A phenylalanine on a helix of the Xylella fastidiosa phage tail assembly protein is the landmark of this binding site, and the binder is a nanobody modelled around it. Every structure and every effect on binding described here comes from computation, not from experiment.

Target sequence: MTGPTTDTPYLREAEGGVRITFASPVSINGTTVNELWMREPTAGDMKRSFALPGNEGERELRIFSNLLEVAPEALETFSLRNYKRLQEAFLIFIE

Starting nanobody: DVQLVESGGGLVQPGGSLRLSCAASGFTDIVLIMGWFRQAPGKEREFIGAIIVSTGVTFYAVSVKGRFTISRDNSKNTLYLQMNSLRPEDTAVYYCAAEAVSRRTYPTEMYWGQGTLVTVSS

Predicted structure:
Amino acid sequence: MTGPTTDTPYLREAEGGVRITFASPVSINGTTVNELWMREPTAGDMKRSFALPGNEGERELRIFSNLLEVAPEALETFSLRNYKRLQEAFLIFIE
Amino acid sequence: DVQLVESGGGLVQPGGSLRLSCAASGFTDIVLIMGWFRQAPGKEREFIGAIIVSTGVTFYAVSVKGRFTISRDNSKNTLYLQMNSLRPEDTAVYYCAAEAVSRRTYPTEMYWGQGTLVTVSS
Repeated sequence: MTGPTTDTPYLREAEGGVRITFASPVSINGTTVNELWMREPTAGDMKRSFALPGNEGERELRIFSNLLEVAPEALETFSLRNYKRLQEAFLIFIE
Repeated sequence: DVQLVESGGGLVQPGGSLRLSCAASGFTDIVLIMGWFRQAPGKEREFIGAIIVSTGVTFYAVSVKGRFTISRDNSKNTLYLQMNSLRPEDTAVYYCAAEAVSRRTYPTEMYWGQGTLVTVSS
């Protein structure tokens, strides 16, 4: 099950992934951006996440870091509102 | 309530075989992956192998490939681990684990059983 819904206008399918528009700008490597693109996870991504140690939060940051190509430390600085948009984007691919 | 209950552990001689079961219940949303981990005394928990529920594709840690086989009975919602050619190094508590959609704090969550002890000793 993929694609944005009317409840999540800030999520848009694009180029085999999901483009996420943030509620406020985020900082990536010193550059401020208003959106990121999350690629669709593969079976290999899920295999790696399942096999590696760590709690759910650590696993999630690793997954998002890989799918967005953004360091986990940068993701840790997102507002809760912006971070939730990453979680909602991921759900498009696995529901 | 989500539950994973392992059974089938015990004492077996080197070279022997054992089959572990993991009964899964209480999942209200999609289960993505089920698998097995083990933890020997004084060591970190080690991934053994898993099955992707939707496709049936299995994958294994190098240490057990060719000796262990994972299968799943969809009708009983039960995961199996067939362990052959057992070695003393396989002695550990074996844990069943599942990753499923949760829609709570995280989009997915890992669920764990309480473990079943396997001892390989002459």

Numbering is sequential along each chain, not by an antibody scheme. That phenylalanine, target F50, starts out ringed by binder I33, F37, F47, A50, E99 and M110. The binder's CDR3 loop also reaches target F90, L91 and I94. Each mutant is made from, and compared with, the baseline: the best nanobody so far.

Problem: Is the mutant with P107→R and M110→D a stronger binder than the baseline?

Solution: No, it is predicted to be weaker. In CDR3, P107 rests on target Q87, F90 and L91, and M110 on target F50 and R59. Charges may suit these partly greasy surfaces poorly, but the mutant cannot be placed reliably, so its contacts are unknown.

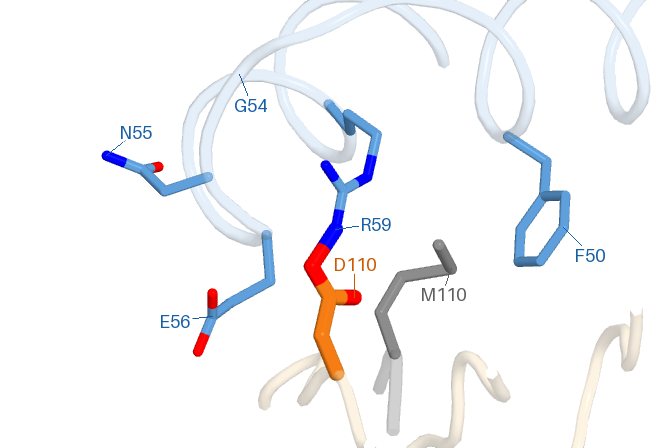
M110→D near target F50, E56 and R59, with the old side chain gray, the new one orange and target residues blue. Each close-up shows one of several predicted models, with close polar atoms joined by dashes; only those that persist from model to model count as bonds in the text.

Problem: Any binding penalty from I33→L with V101→F?

Solution: Yes, a predicted penalty. I33 in CDR1 lies against target M46 and F50, and V101 in CDR3 against target I94. Both replacements stay hydrophobic, and without a trustworthy model of the complex neither can be blamed.

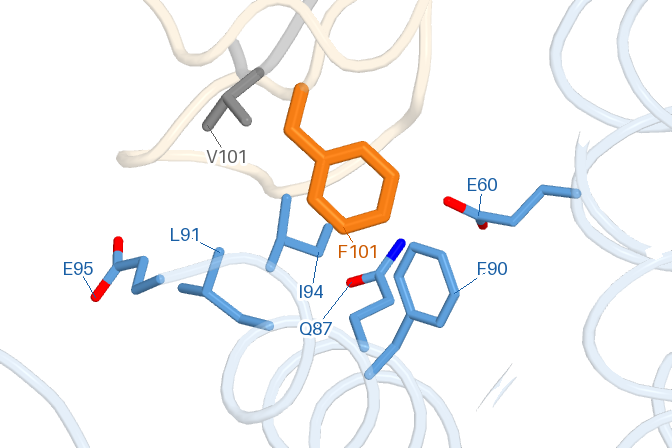
V101→F beside target F90, L91 and I94.

Problem: Would I33→F with V101→L hurt the binder's grip?

Solution: Yes, it is expected to weaken binding. Again the bound arrangement is uncertain. Both mutants at these positions give up I33, hinting that its shape suits target M46 and F50, though position 101 changes too.

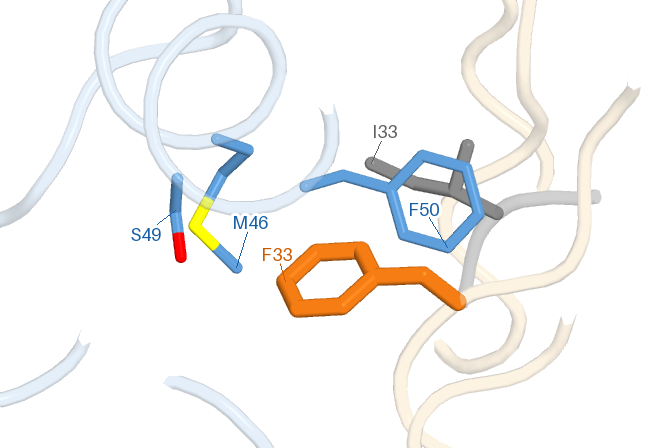
I33→F beside target M46, S49 and F50.

Problem: Would E99→M with P107→G, both in CDR3, strengthen the grip?

Solution: Yes, predicted binding strengthens greatly. E99 touches only target F50, whereas M99 also reaches target R59 and I63, plausibly replacing a poorly hydrated charge with hydrophobic packing. G107 gives up proline's packing, and the loop's contacts shift: binder Y106 leaves target E56 and G57 for K84, Q87, E88 and L91. Either replacement could drive the gain, and both enter the baseline.

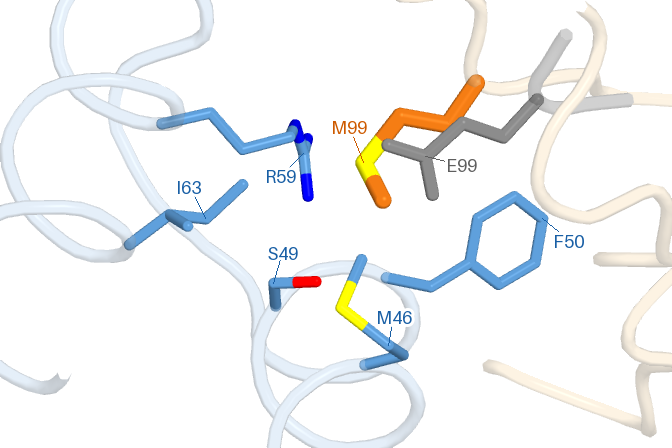
E99→M among target F50, R59 and I63.

Problem: Does the mutant with L32→K and Y106→I bind more strongly than the baseline?

Solution: No, it is computed to be far weaker. L32 in CDR1 covers target F90 and I94, while lysine only grazes I94 and E95. Binder Y106 lies along the target helix from K84 to L91, while isoleucine just brushes Q87. Lost packing at either position could explain the drop.

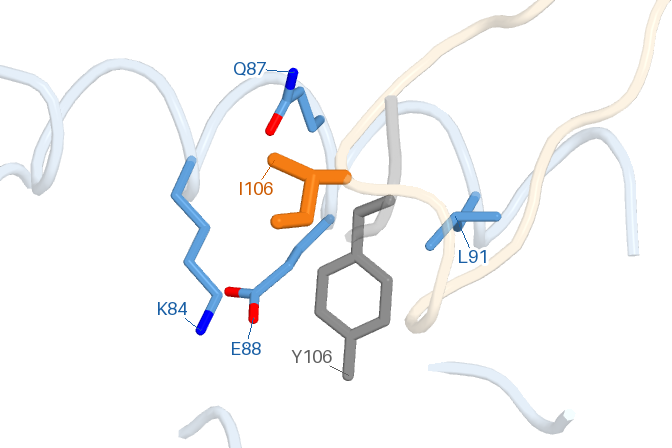
Y106→I facing target K84, Q87, E88 and L91.

Problem: Any penalty from Y106→W with T108→K in CDR3?

Solution: Yes, a large one is predicted. W106 keeps tyrosine's partners. K108 trades threonine's hydrogen bonds to target E60 for a salt bridge and reaches target I63 and F90. Elsewhere, binder I33 loses target M46, and binder V101 loses target F90. Extra bulk or a partly buried charge may be responsible, but the contacts do not settle it.

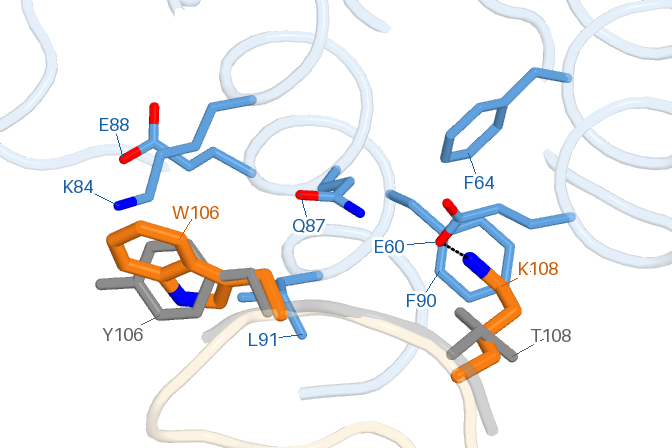
Y106→W and T108→K with target E60, Q87, F90 and L91.

Problem: Would G107→K with M110→K hurt the grip?

Solution: No, predicted binding holds steady. K107, like glycine, merely skims target E60 and Q87. K110 keeps methionine's packing and hydrogen-bonds to the backbone of target F50, perhaps offsetting repulsion from target R59. The baseline stays.

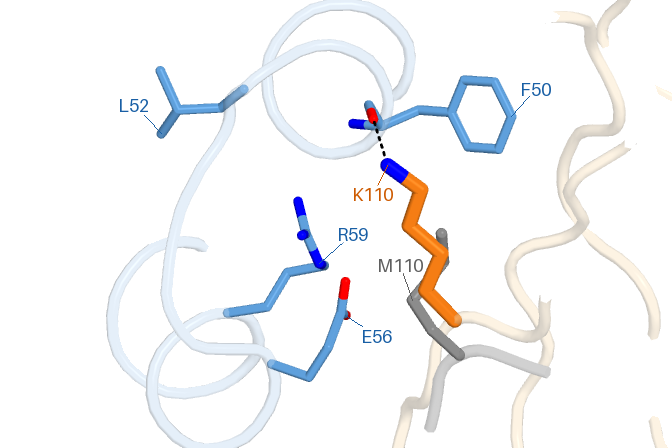
M110→K near target F50, E56 and R59.

Problem: Would M110→D alone strengthen the grip?

Solution: No, it weakens the modelled grip. Aspartate forms a salt bridge with target R59, but abandons target F50 and sits near the negative target E56. Lost packing and repulsion probably outweigh the new ion pair.

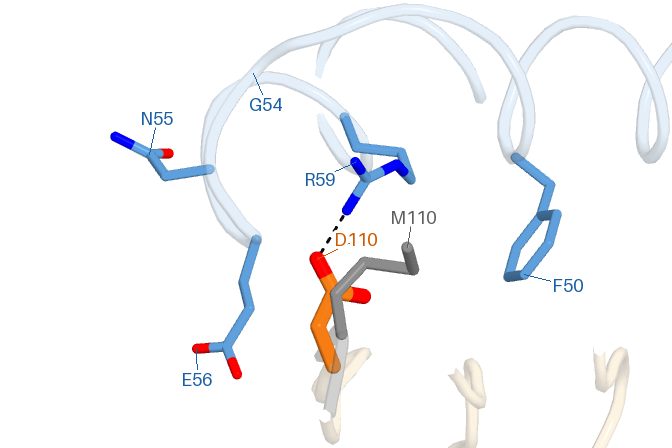
M110→D near target F50, E56 and R59.

Problem: Is the I30→W mutant a stronger binder than the baseline?

Solution: No, it is predicted to be equivalent. I30 in CDR1 touches target I94 and E95. Tryptophan adds target L91, but binder R103 loses its salt bridge to target E95, so the effects may cancel. I30 stays.

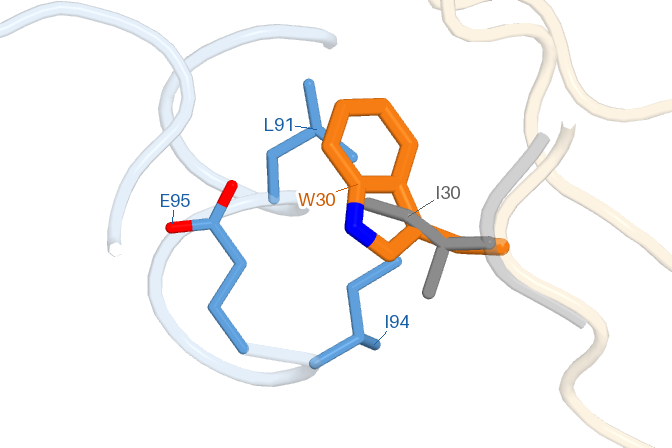
I30→W beside target L91, I94 and E95.

Problem: Any binding penalty from G35→A with V101→I?

Solution: Yes, a computed penalty. A35 in CDR1 meets target F50 more fully than glycine does, but binder A97 loses its contact there, suggesting crowding. I101 keeps target F90 and L91 but lets go of I94. Either change could carry the cost.

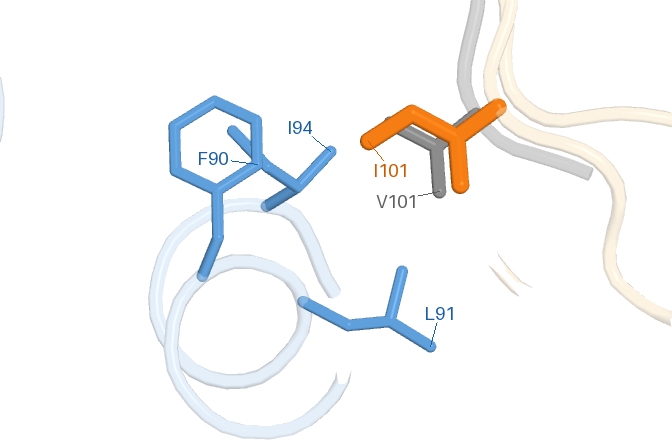
V101→I beside target F90, L91 and I94.

Problem: Would T108→I hurt the binder's grip?

Solution: No, it is predicted to improve it. Isoleucine gives up threonine's side-chain hydrogen bond to target E60, keeps the backbone one, and adds packing against target I63 and F90. Lysine also reaches those residues, but an uncharged side chain likely suits them better. I108 joins the baseline.

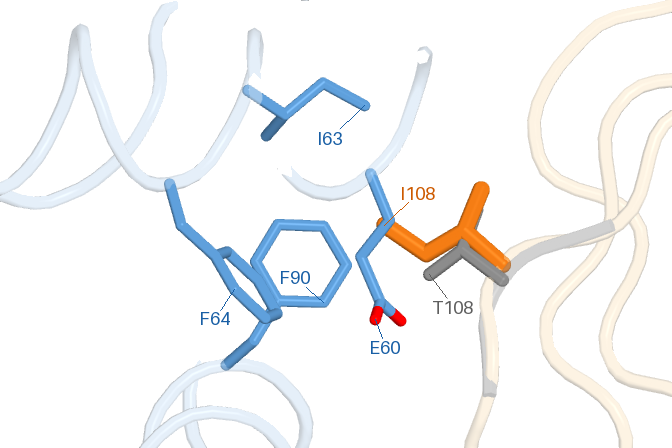
T108→I among target E60, I63, F64 and F90.

Problem: Would R103→K with G107→E, both in CDR3, strengthen the grip?

Solution: No, modelled binding stays roughly where it is. K103 loses arginine's salt bridge to target E95, and E107 hardly meets the target, much like glycine. The bridge therefore seems to matter little. Neither replacement is kept.

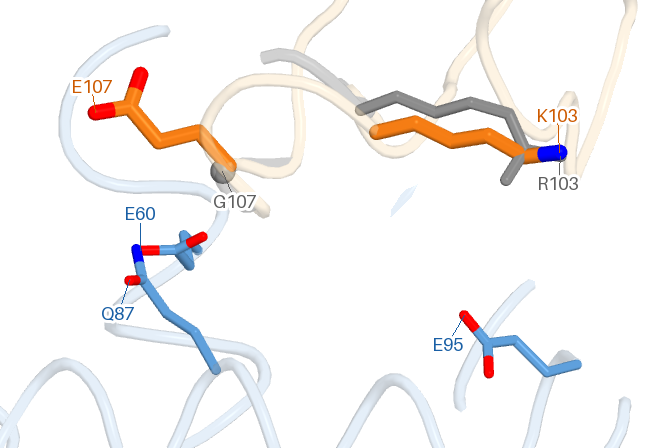
G107→E and R103→K with target E60, Q87 and E95.

Problem: Is the mutant with I33→V and G35→Y a stronger binder?

Solution: No, it is predicted to be much weaker. The shorter V33 scarcely reaches target M46 and F50. Y35 presses on target F50, but binder F37 and A97 lose contact with that ring. Tyrosine may crowd the pocket while valine loosens its wall.

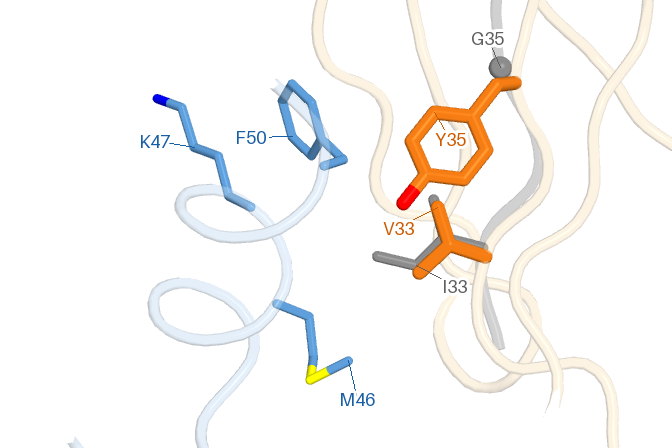
I33→V and G35→Y around target M46, K47 and F50.

Problem: Any penalty from T105→Y with M110→K?

Solution: Yes, a penalty is expected. Y105 in CDR3 only grazes target Q87, as threonine does. K110 gains hydrogen bonds to the target backbone but lies near the positive target R59, and binder W112 loses its hydrogen bond to target E56. Since M110→K also appears in a neutral mutant, lysine alone is not a clear cause.

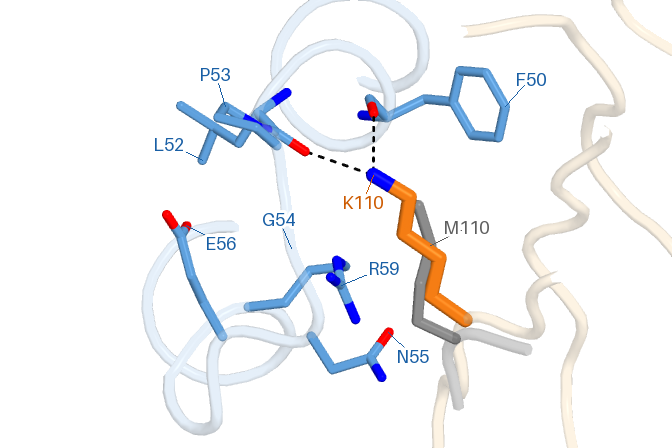
M110→K near target F50, L52, E56 and R59.

Problem: Would V53→I with V101→F hurt the grip?

Solution: No, the predicted grip improves. V101 in this baseline touches target F90 and L91, and phenylalanine extends to I94. Position 53 in CDR2 makes no lasting target contact either way, so F101 is the likelier contributor, though untested alone. Its earlier setback may reflect the accompanying I33→L or the different CDR3. Both replacements enter the baseline.

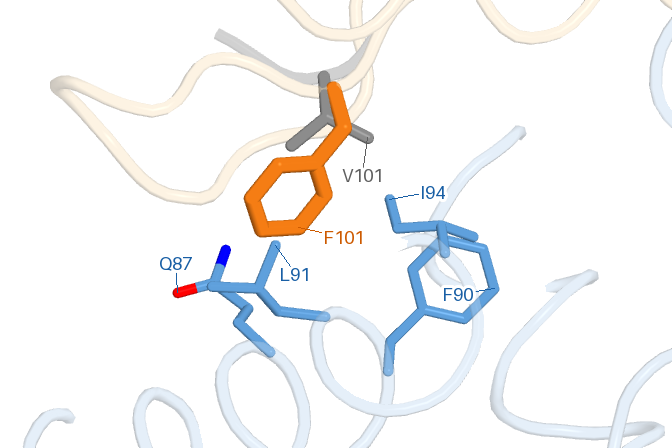
V101→F facing target Q87, F90, L91 and I94.

Problem: Would M110→D strengthen the grip of this baseline?

Solution: No, computed binding weakens again. Aspartate once more trades packing on target F50 for a salt bridge to target R59, close to the like charge of target E56. Binder W112 also loses its hydrogen bond to that glutamate.

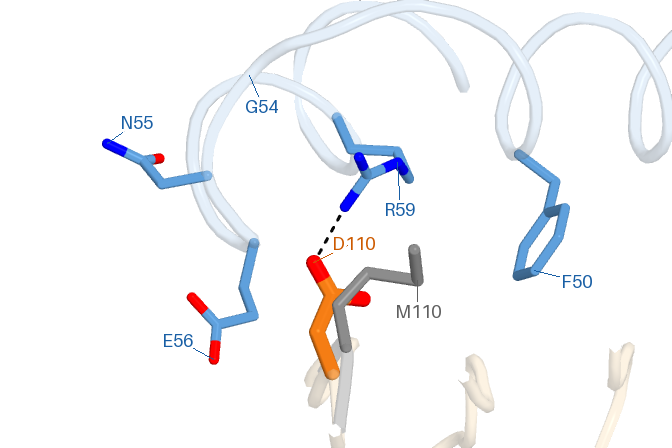
M110→D with target F50, E56 and R59.

The best design overall carries V53→I, E99→M, V101→F, P107→G and T108→I. It is predicted to bind far better than the start, with a confidently modelled interface.

Final nanobody: DVQLVESGGGLVQPGGSLRLSCAASGFTDIVLIMGWFRQAPGKEREFIGAIIISTGVTFYAVSVKGRFTISRDNSKNTLYLQMNSLRPEDTAVYYCAAMAFSRRTYGIEMYWGQGTLVTVSS

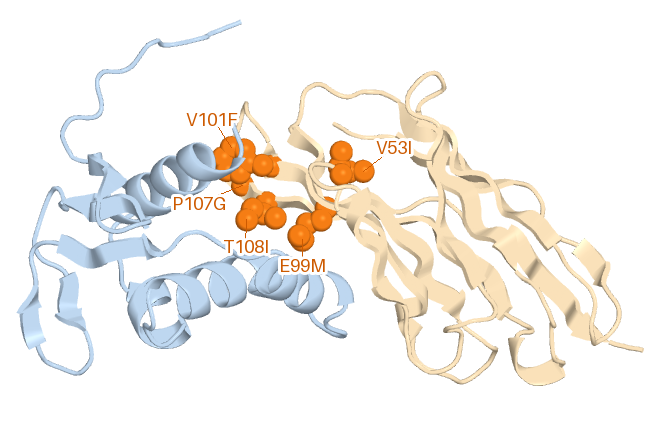
The final complex, with the target pale blue, the binder pale orange and side chains that differ from the start as orange spheres.

The predictions favor a hydrophobic pocket around target F50, lined by binder I33, F37, F47, A50, A97, M99 and M110, with glycine leaving room at 35. They favor similar cover for target I63, F90, L91 and I94, supplied by binder L32, F101 and I108, with Y106 lying along the helix. Binder positions 30 and 103 appear more forgiving, as does 107 in the altered loop.

The predictions disfavor aspartate at binder 110, along with the combinations that enlarge 35 or replace L32, I33 or Y106. At this site, a new salt bridge appears to be a poor exchange for well-fitted hydrophobic packing.